Nanobody variants against a HicB-like antitoxin

Our target is a protein containing a HicB-like antitoxin domain, of the kind found in toxin-antitoxin systems.

Its sequence is: MRYPAHYIYPVVVEKADDDGIGMYFPDFPGTAILAADITDGIKRAKEMLIDILLDLEEQGKDVPKPSDPTGIDLLDPSDRIVFIEVFMPPYRDEDANKTVTKNCTLPKWLRDAGEAAGLNFSQLLQYAIKQQLGLTDKH

We start from this nanobody, numbered sequentially along the chain: QWQLVESGGGLVQAGGSLRLSCTASGFTVSGAIMGWYRQTAGNEREWVAFITRIGRTFYADSVKGRFTISRDNAKNTVYLQMNSLKPEDTAVYYCAATLIGSARYSWGQGTPVTVSS

In silico complex, binder last:
């Protein structure tokens, strides 16, 4: 079975009386996250979703269809739905992590400033691509 | 250091009931998401139930309607009431906690449950 490159799933965000938040995936029962704030929660939710999907894919199991948000019962008025998107190819095999060359063009002033500052362009490019794709630091 | 201690496991006939207990020390159960997992020999740990900080409960499809998770904050204890037990419920049952500031679940030692046919 071939699996898609992208997945998007809803997560229910549950607030308690303190600052902490709970998050759980309706489509993956038993997946619970407790985080200090929403930024940490989203990061942990992406990591958990990647792990769940890798496990299902490696076992050749069906991946559940994402729930329609309008059909998710929110048990408290303060609950919110957040969508978590993951891009799976970087996590699926060792060949995806091979270092390859990509030629890029920069304005001269930017290249010269970056070189004078001792910047590692390859690392900066990787970081920027990961940010743009919403990839985690988990590796 | 955080600790979880399970109790209440044993041998029971199919159709019977057991109540598992999990007492926490080092943190309050109301400040965590508390859960129960189970494991049979040679298999991965399977999620059974969890209770959120505000008391919302969730169950695996295989146990819905038969098991009930609950919490007693005064005793700092989480329970799993297991009714209408089947031989396929035979496993070691583990209590688990997820806490703010921890990257890992805290686990108990497990309590074995055997359901005879």
């Amino acid at each position: 079975m071939r699996y898609p490159a992208h997945y998007i799933y809803p997560v229910v965000v549950e607030k308690a009386d303190d600052d902490g938040i709970g998050m759980y995936f309706p489509d993956f029962p038993g997946t619970a996250i407790l985080a200090a704030d929403i930024t940490d929660g989203i990061k942990r939710a992406k990591e958990m979703l990647i792990d769940i999907l890798l496990d299902l894919e490696e076992q050749g199991k069906d991946v559940p269809k994402p729930s329609d948000p309008t059909g998710i019962d929110l048990l408290d008025p303060s609950d919110r739905i957040v969508f978590i998107e993951v891009f799976m190819p970087p996590y699926r095999d060792e060949d995806a992590n091979k270092t390859v060359t990509k030629n890029c063009t920069l304005p001269k002033w930017l290249r010269d400033a970056g070189e004078a500052a001792g910047l590692n362009f390859s690392q900066l490019l990787q970081y920027a691509i990961k940010q743009q794709l919403g990839l985690t630091d988990k590796h | 250091q955080w600790q979880l201690v399970e109790s209440g496991g044993g041998l029971v006939q199919a159709g019977g009931s057991l109540r598992l207990s999990c007492t926490a020390s080092g943190f309050t159960v109301s400040g965590a998401i508390m859960g129960w997992y189970r494991q049979t020999a040679g298999n991965e740990r399977e999620w059974v139930a969890f209770i959120t900080r505000i008391g919302r409960t969730f169950y695996a499809d295989s146990v819905k309607g038969r098991f009930t998770i609950s919490r007693d904050n005064a005793k700092n204890t989480v329970y799993l009431q297991m009714n209408s037990l089947k031989p396929e419920d035979t496993a070691v049952y583990y209590c688990a906690a997820t806490l703010i500031g921890s990257a890992r679940y805290s686990w108990g030692q497990g309590t074995p449950v055997t359901v005879s046919s």

The site combines acidic target residues, E14, D18 and D79, with the aromatic Y24 and a largely nonpolar stretch from P29 to A36. Each variant mutates the best binder so far, the incumbent, and is compared with it. All structures and binding outcomes here are computational estimates, not measurements.

We begin with A32Y and R53N. The binder's A32, in CDR1, grazes target L34, while R53, in CDR2, rests against L34 and forms a salt bridge with target D18. The bottom line is poorer predicted binding. No reliable pose emerges; losing the charge pair may hurt, but so may the tyrosine's bulk.

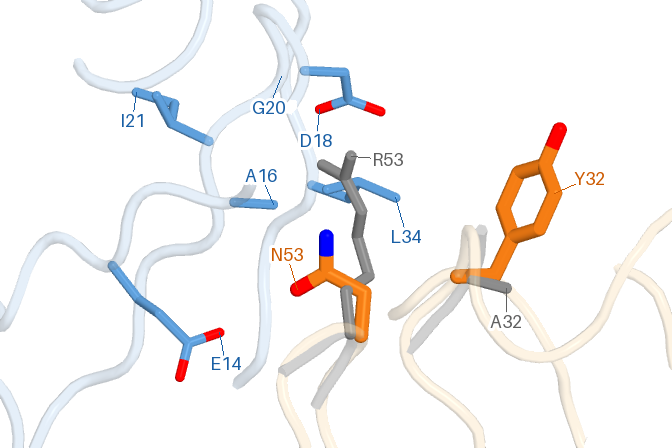
A32Y and R53N near target D18 and L34, with old side chains gray, new ones orange and target residues blue. Each close-up shows one of several predicted models, with close polar atoms joined by dashes; some don't hold up in repeat predictions, and the text doesn't count them.

Next come T52P and L99H. T52, in CDR2, hydrogen-bonds to target E14, and L99, in CDR3, brushes target L34. Modelling suggests poorer binding, with no dependable pose. Proline lacks threonine's hydroxyl, a plausible cost, though the histidine may also contribute.

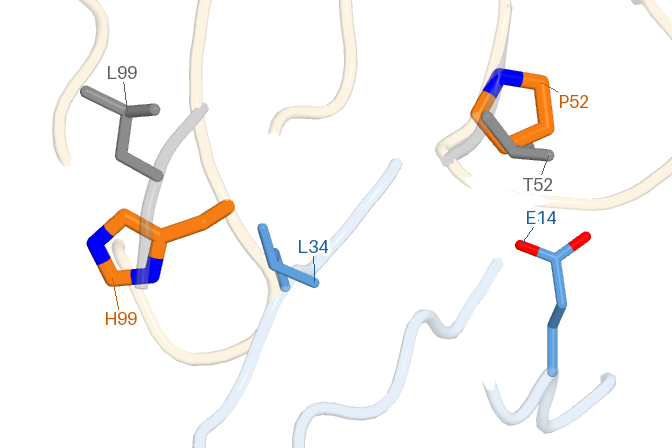
T52P and L99H with target E14 and L34.

R53K with L99P changes the partner of target D18 and that same light contact with target L34. Here binding is predicted to be weaker than the incumbent's. The pose is uncertain. Lysine keeps the charge, so its shorter reach or proline's constraint on CDR3 could be responsible.

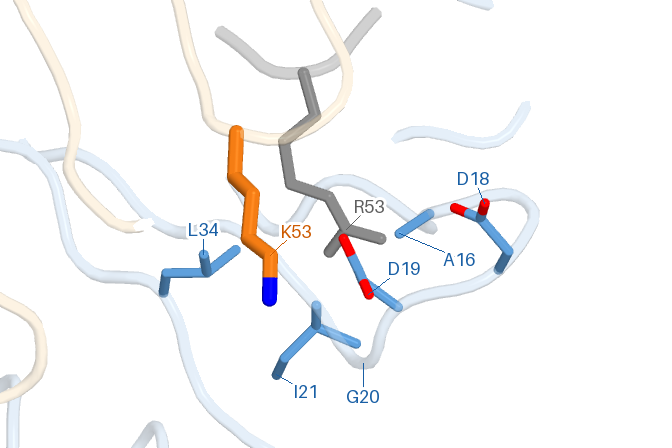
R53K beside target A16, D18 and L34.

Now take F58Y and I100P. F58, in CDR2, lies against target Y24, and I100, in CDR3, against target L34 and A36. The computed verdict is poorer binding, without a trustworthy pose. Proline may sacrifice nonpolar contact, but we cannot separate that from the added hydroxyl at 58.

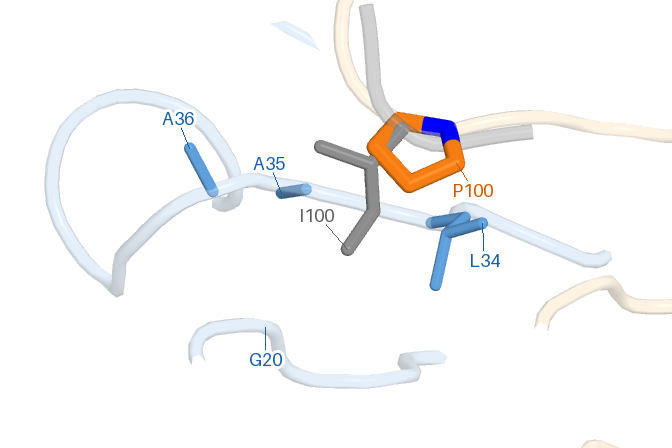
I100P beside target L34, A35 and A36.

R53S, on its own, replaces the arginine that reaches target D18 and L34. The calculation suggests weaker binding. Although the geometry is unresolved, serine is short and neutral, so it probably gives up both the salt bridge and the packing.

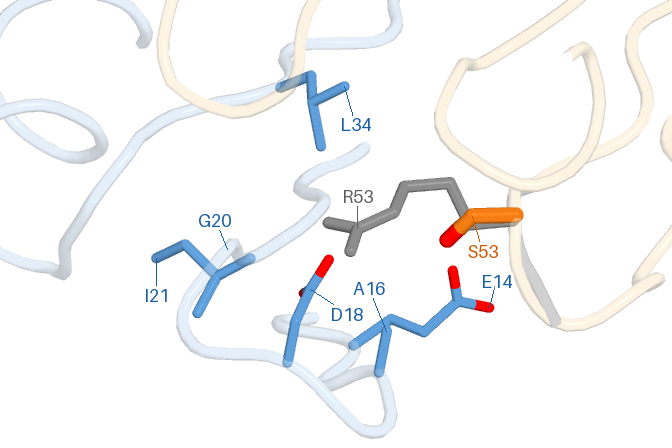
R53S with target E14, D18 and L34.

Consider F50P with T98Y. F50, in CDR2, covers target G30 and A32, while T98, in CDR3, only just reaches target L34. This variant is expected to bind less well than the incumbent. Without a clear pose, we can only suspect backbone strain from proline or crowding from tyrosine.

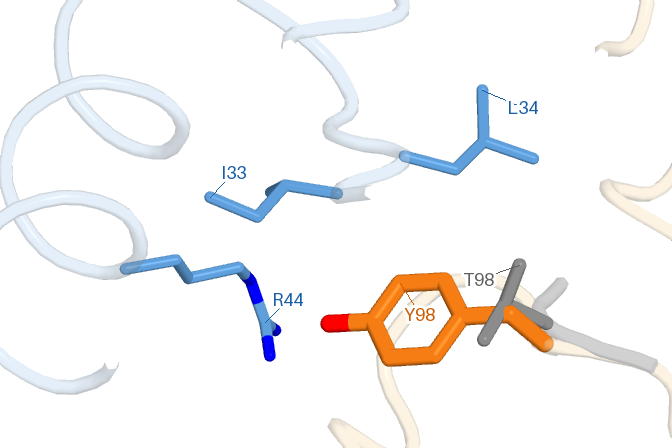
T98Y near target I33, L34 and R44.

I54S and I100P replace two isoleucines, one in CDR2 against target E14 and A16, the other against target L34 and A36. In short, predicted binding is poorer. No pose is convincing, but both mutations trim nonpolar side chains, which may leave less surface buried.

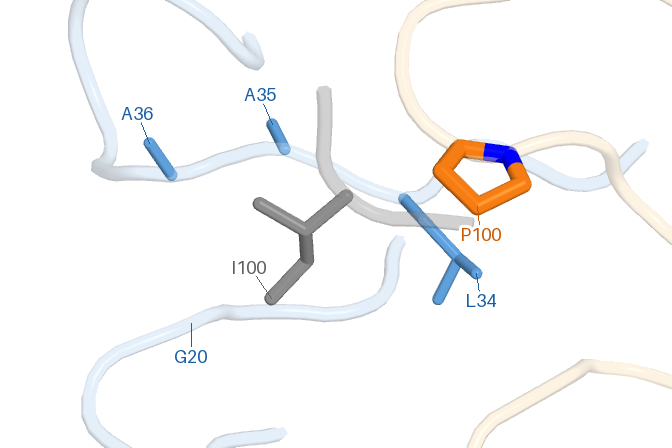
I100P with target G20, L34 and A36.

F50A with R53K alters the ring over target G30 and A32 and the arginine paired with target D18. The modelling points to poorer binding and leaves the pose unsettled. Alanine could leave a gap, or lysine could be an inadequate substitute for arginine.

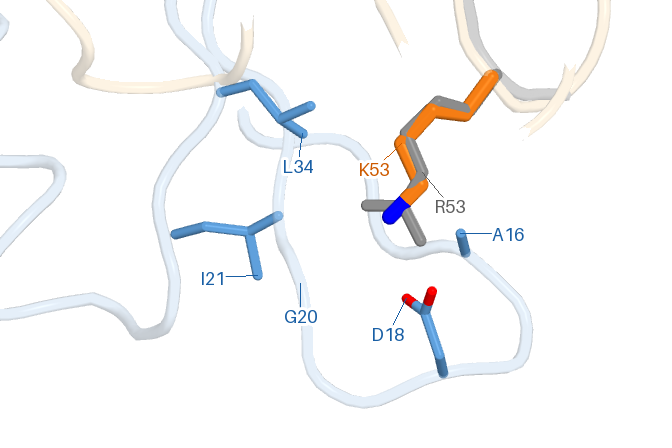
R53K near target D18, G20 and L34.

T98L changes only the CDR3 threonine that skims target L34. Its predicted binding is far stronger than the incumbent's, and it becomes the new incumbent. L98 nestles against target A32, I33 and L34. Elsewhere, binder T52 gains contact with target Y24, and binder R53 touches target A16 and hydrogen-bonds to the backbone of E14. Leucine probably fits this nonpolar patch better than the shorter, polar threonine, without tyrosine's bulk.

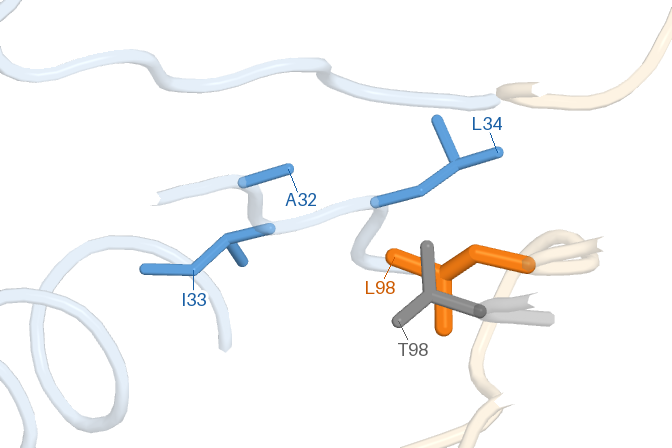
T98L beside target A32, I33 and L34.

On that background come T52R and F58T. T52 hydrogen-bonds to target E14, and both residues touch target Y24. The upshot is far poorer predicted binding, with no reliable pose. Arginine may be too large despite the nearby acid, or losing the aromatic ring may be the problem.

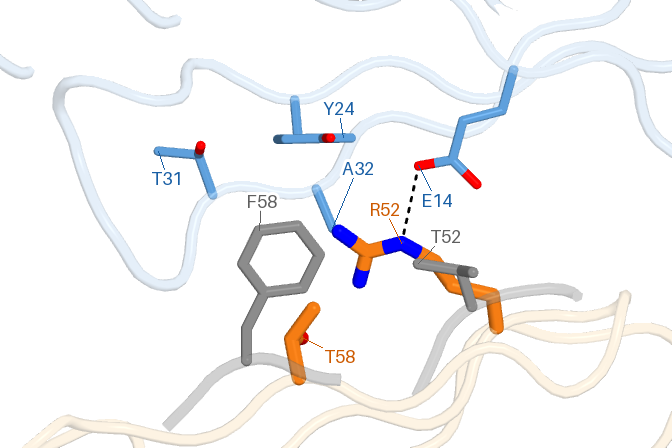
T52R and F58T with target E14 and Y24.

Next are F50I and L98V. In the incumbent, F50 contacts target Y24, G30, T31 and A32, and L98 spans target A32 to L34. The calculation suggests much weaker binding. The new contacts are uncertain; valine may fall short of the patch that leucine reaches, though isoleucine at 50 could also fit badly.

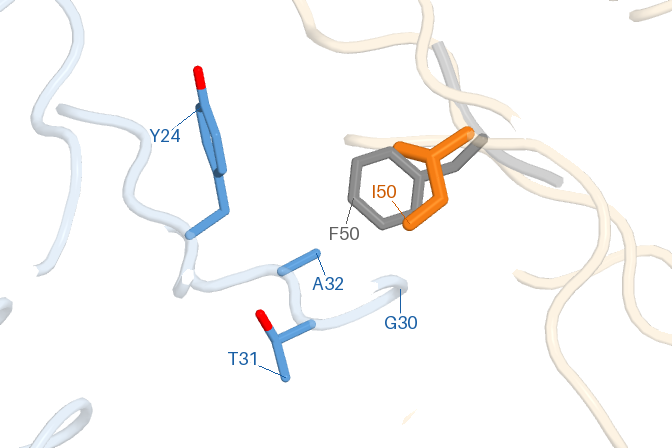
F50I near target Y24, G30, T31 and A32.

F50N with R56K replaces that same ring and a CDR2 arginine that lies against target L75 and pairs with target D79. This variant is predicted to bind far more strongly than the incumbent, so both mutations are carried forward with T98L. N50 only grazes target G30, T31 and A32. K56 keeps the arginine's contacts, adding packing and a salt bridge with target E14 and a hydrogen bond to target Y24. Binder I54 gains contact with target D76, while binder T52 loses target Y24. Lysine's polar network is a plausible explanation, but the credit belongs to the pair.

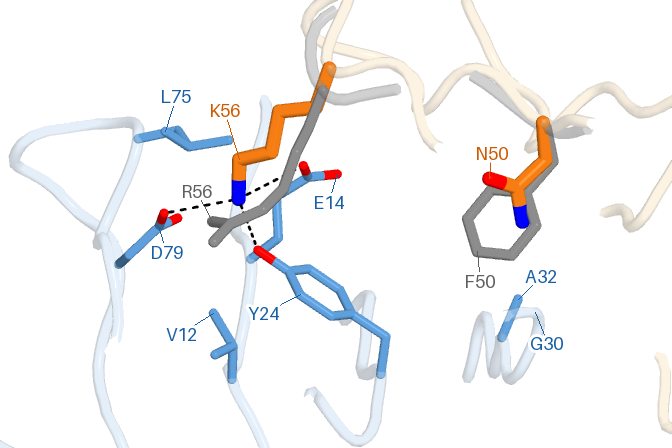
F50N and R56K with target E14, Y24, G30, A32, L75 and D79.

K56R and S102G change the lysine linking target E14, Y24 and D79, and a CDR3 serine that brushes target L34. The bottom line is far poorer predicted binding, with no settled pose. Arginine's broader tip may not fit the lysine's network, although glycine could also loosen CDR3.

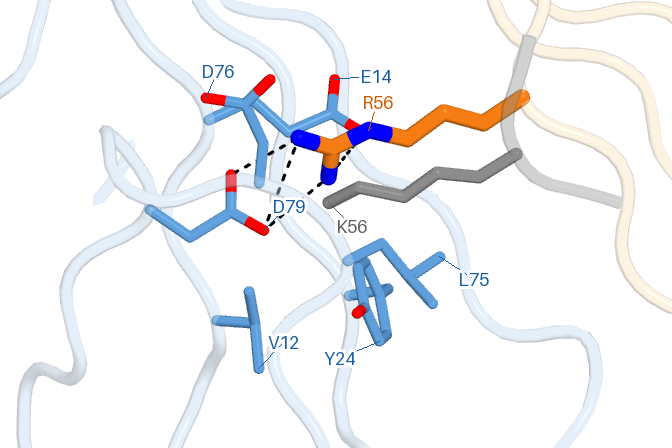
K56R among target E14, Y24, L75 and D79.

L99I alone swaps a leucine in slight contact with target L34 for its isomer. Modelling suggests far poorer binding. I99 makes no consistent target contact, and neighbouring L98 loses its contact with target I33. Branching closer to the backbone may shift the loop, though these contacts hardly explain so large a drop.

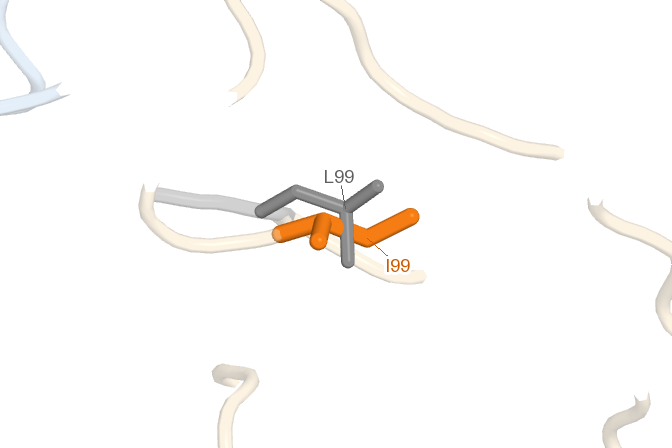
L99I on the binder, with no target residue close enough to be drawn.

N50L replaces the asparagine sitting lightly over target G30, T31 and A32. Its binding is computed to be far weaker than the incumbent's. L50 just skims G30 and T31, and binder K56 loses its packing against target E14. A compact polar residue may suit this backbone-rich spot better, perhaps also helping the lysine settle.

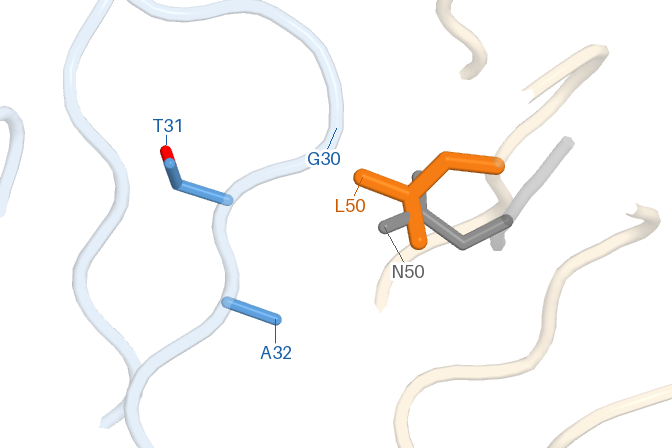
N50L beside target G30, T31 and A32.

Now consider F58Y with G101F. F58 leans on target Y24, and G101, in CDR3, makes a backbone-to-backbone hydrogen bond with target L34. The predicted result is much poorer binding, without a dependable pose. A bulky ring at 101 could prevent that close approach, but F58Y is never tested alone and may share the blame.

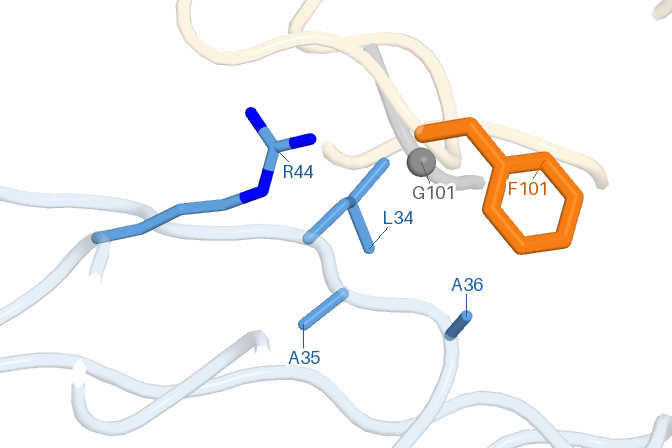
G101F near target L34, A35, A36 and R44.

The best design overall carries F50N, R56K and T98L. It has a confidently modelled interface and is predicted to bind far better than the starting nanobody.

Its sequence is: QWQLVESGGGLVQAGGSLRLSCTASGFTVSGAIMGWYRQTAGNEREWVANITRIGKTFYADSVKGRFTISRDNAKNTVYLQMNSLKPEDTAVYYCAALLIGSARYSWGQGTPVTVSS

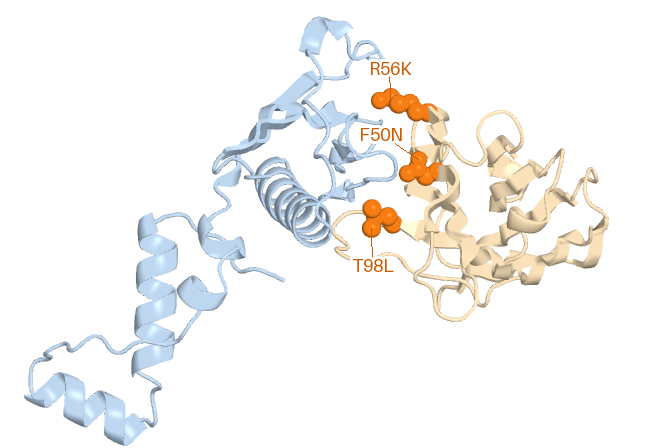
The whole complex, with the target pale blue, the binder pale orange and the side chains from F50N, R56K and T98L as orange spheres.

So what does this target want? Along its nonpolar stretch, the predictions favor leucine at binder position 98 against target A32, I33 and L34, supported by binder I100 and by G101, whose backbone bonds to that of L34. Facing the target's acids, they favor arginine at 53 for E14 and D18, threonine at 52 for E14, and lysine at 56 between E14 and D79, accompanied by a compact, polar asparagine at 50. Binder I54 and F58 add packing, as do binder I33 and W47, two positions that no variant changes.

The clearest things to avoid, on these predictions, are serine at 53, leucine at 50 and isoleucine at 99, each unfavorable on its own. Prolines in the binding loops and bulk at 52 or 101 also look risky, though that evidence comes only from paired mutations.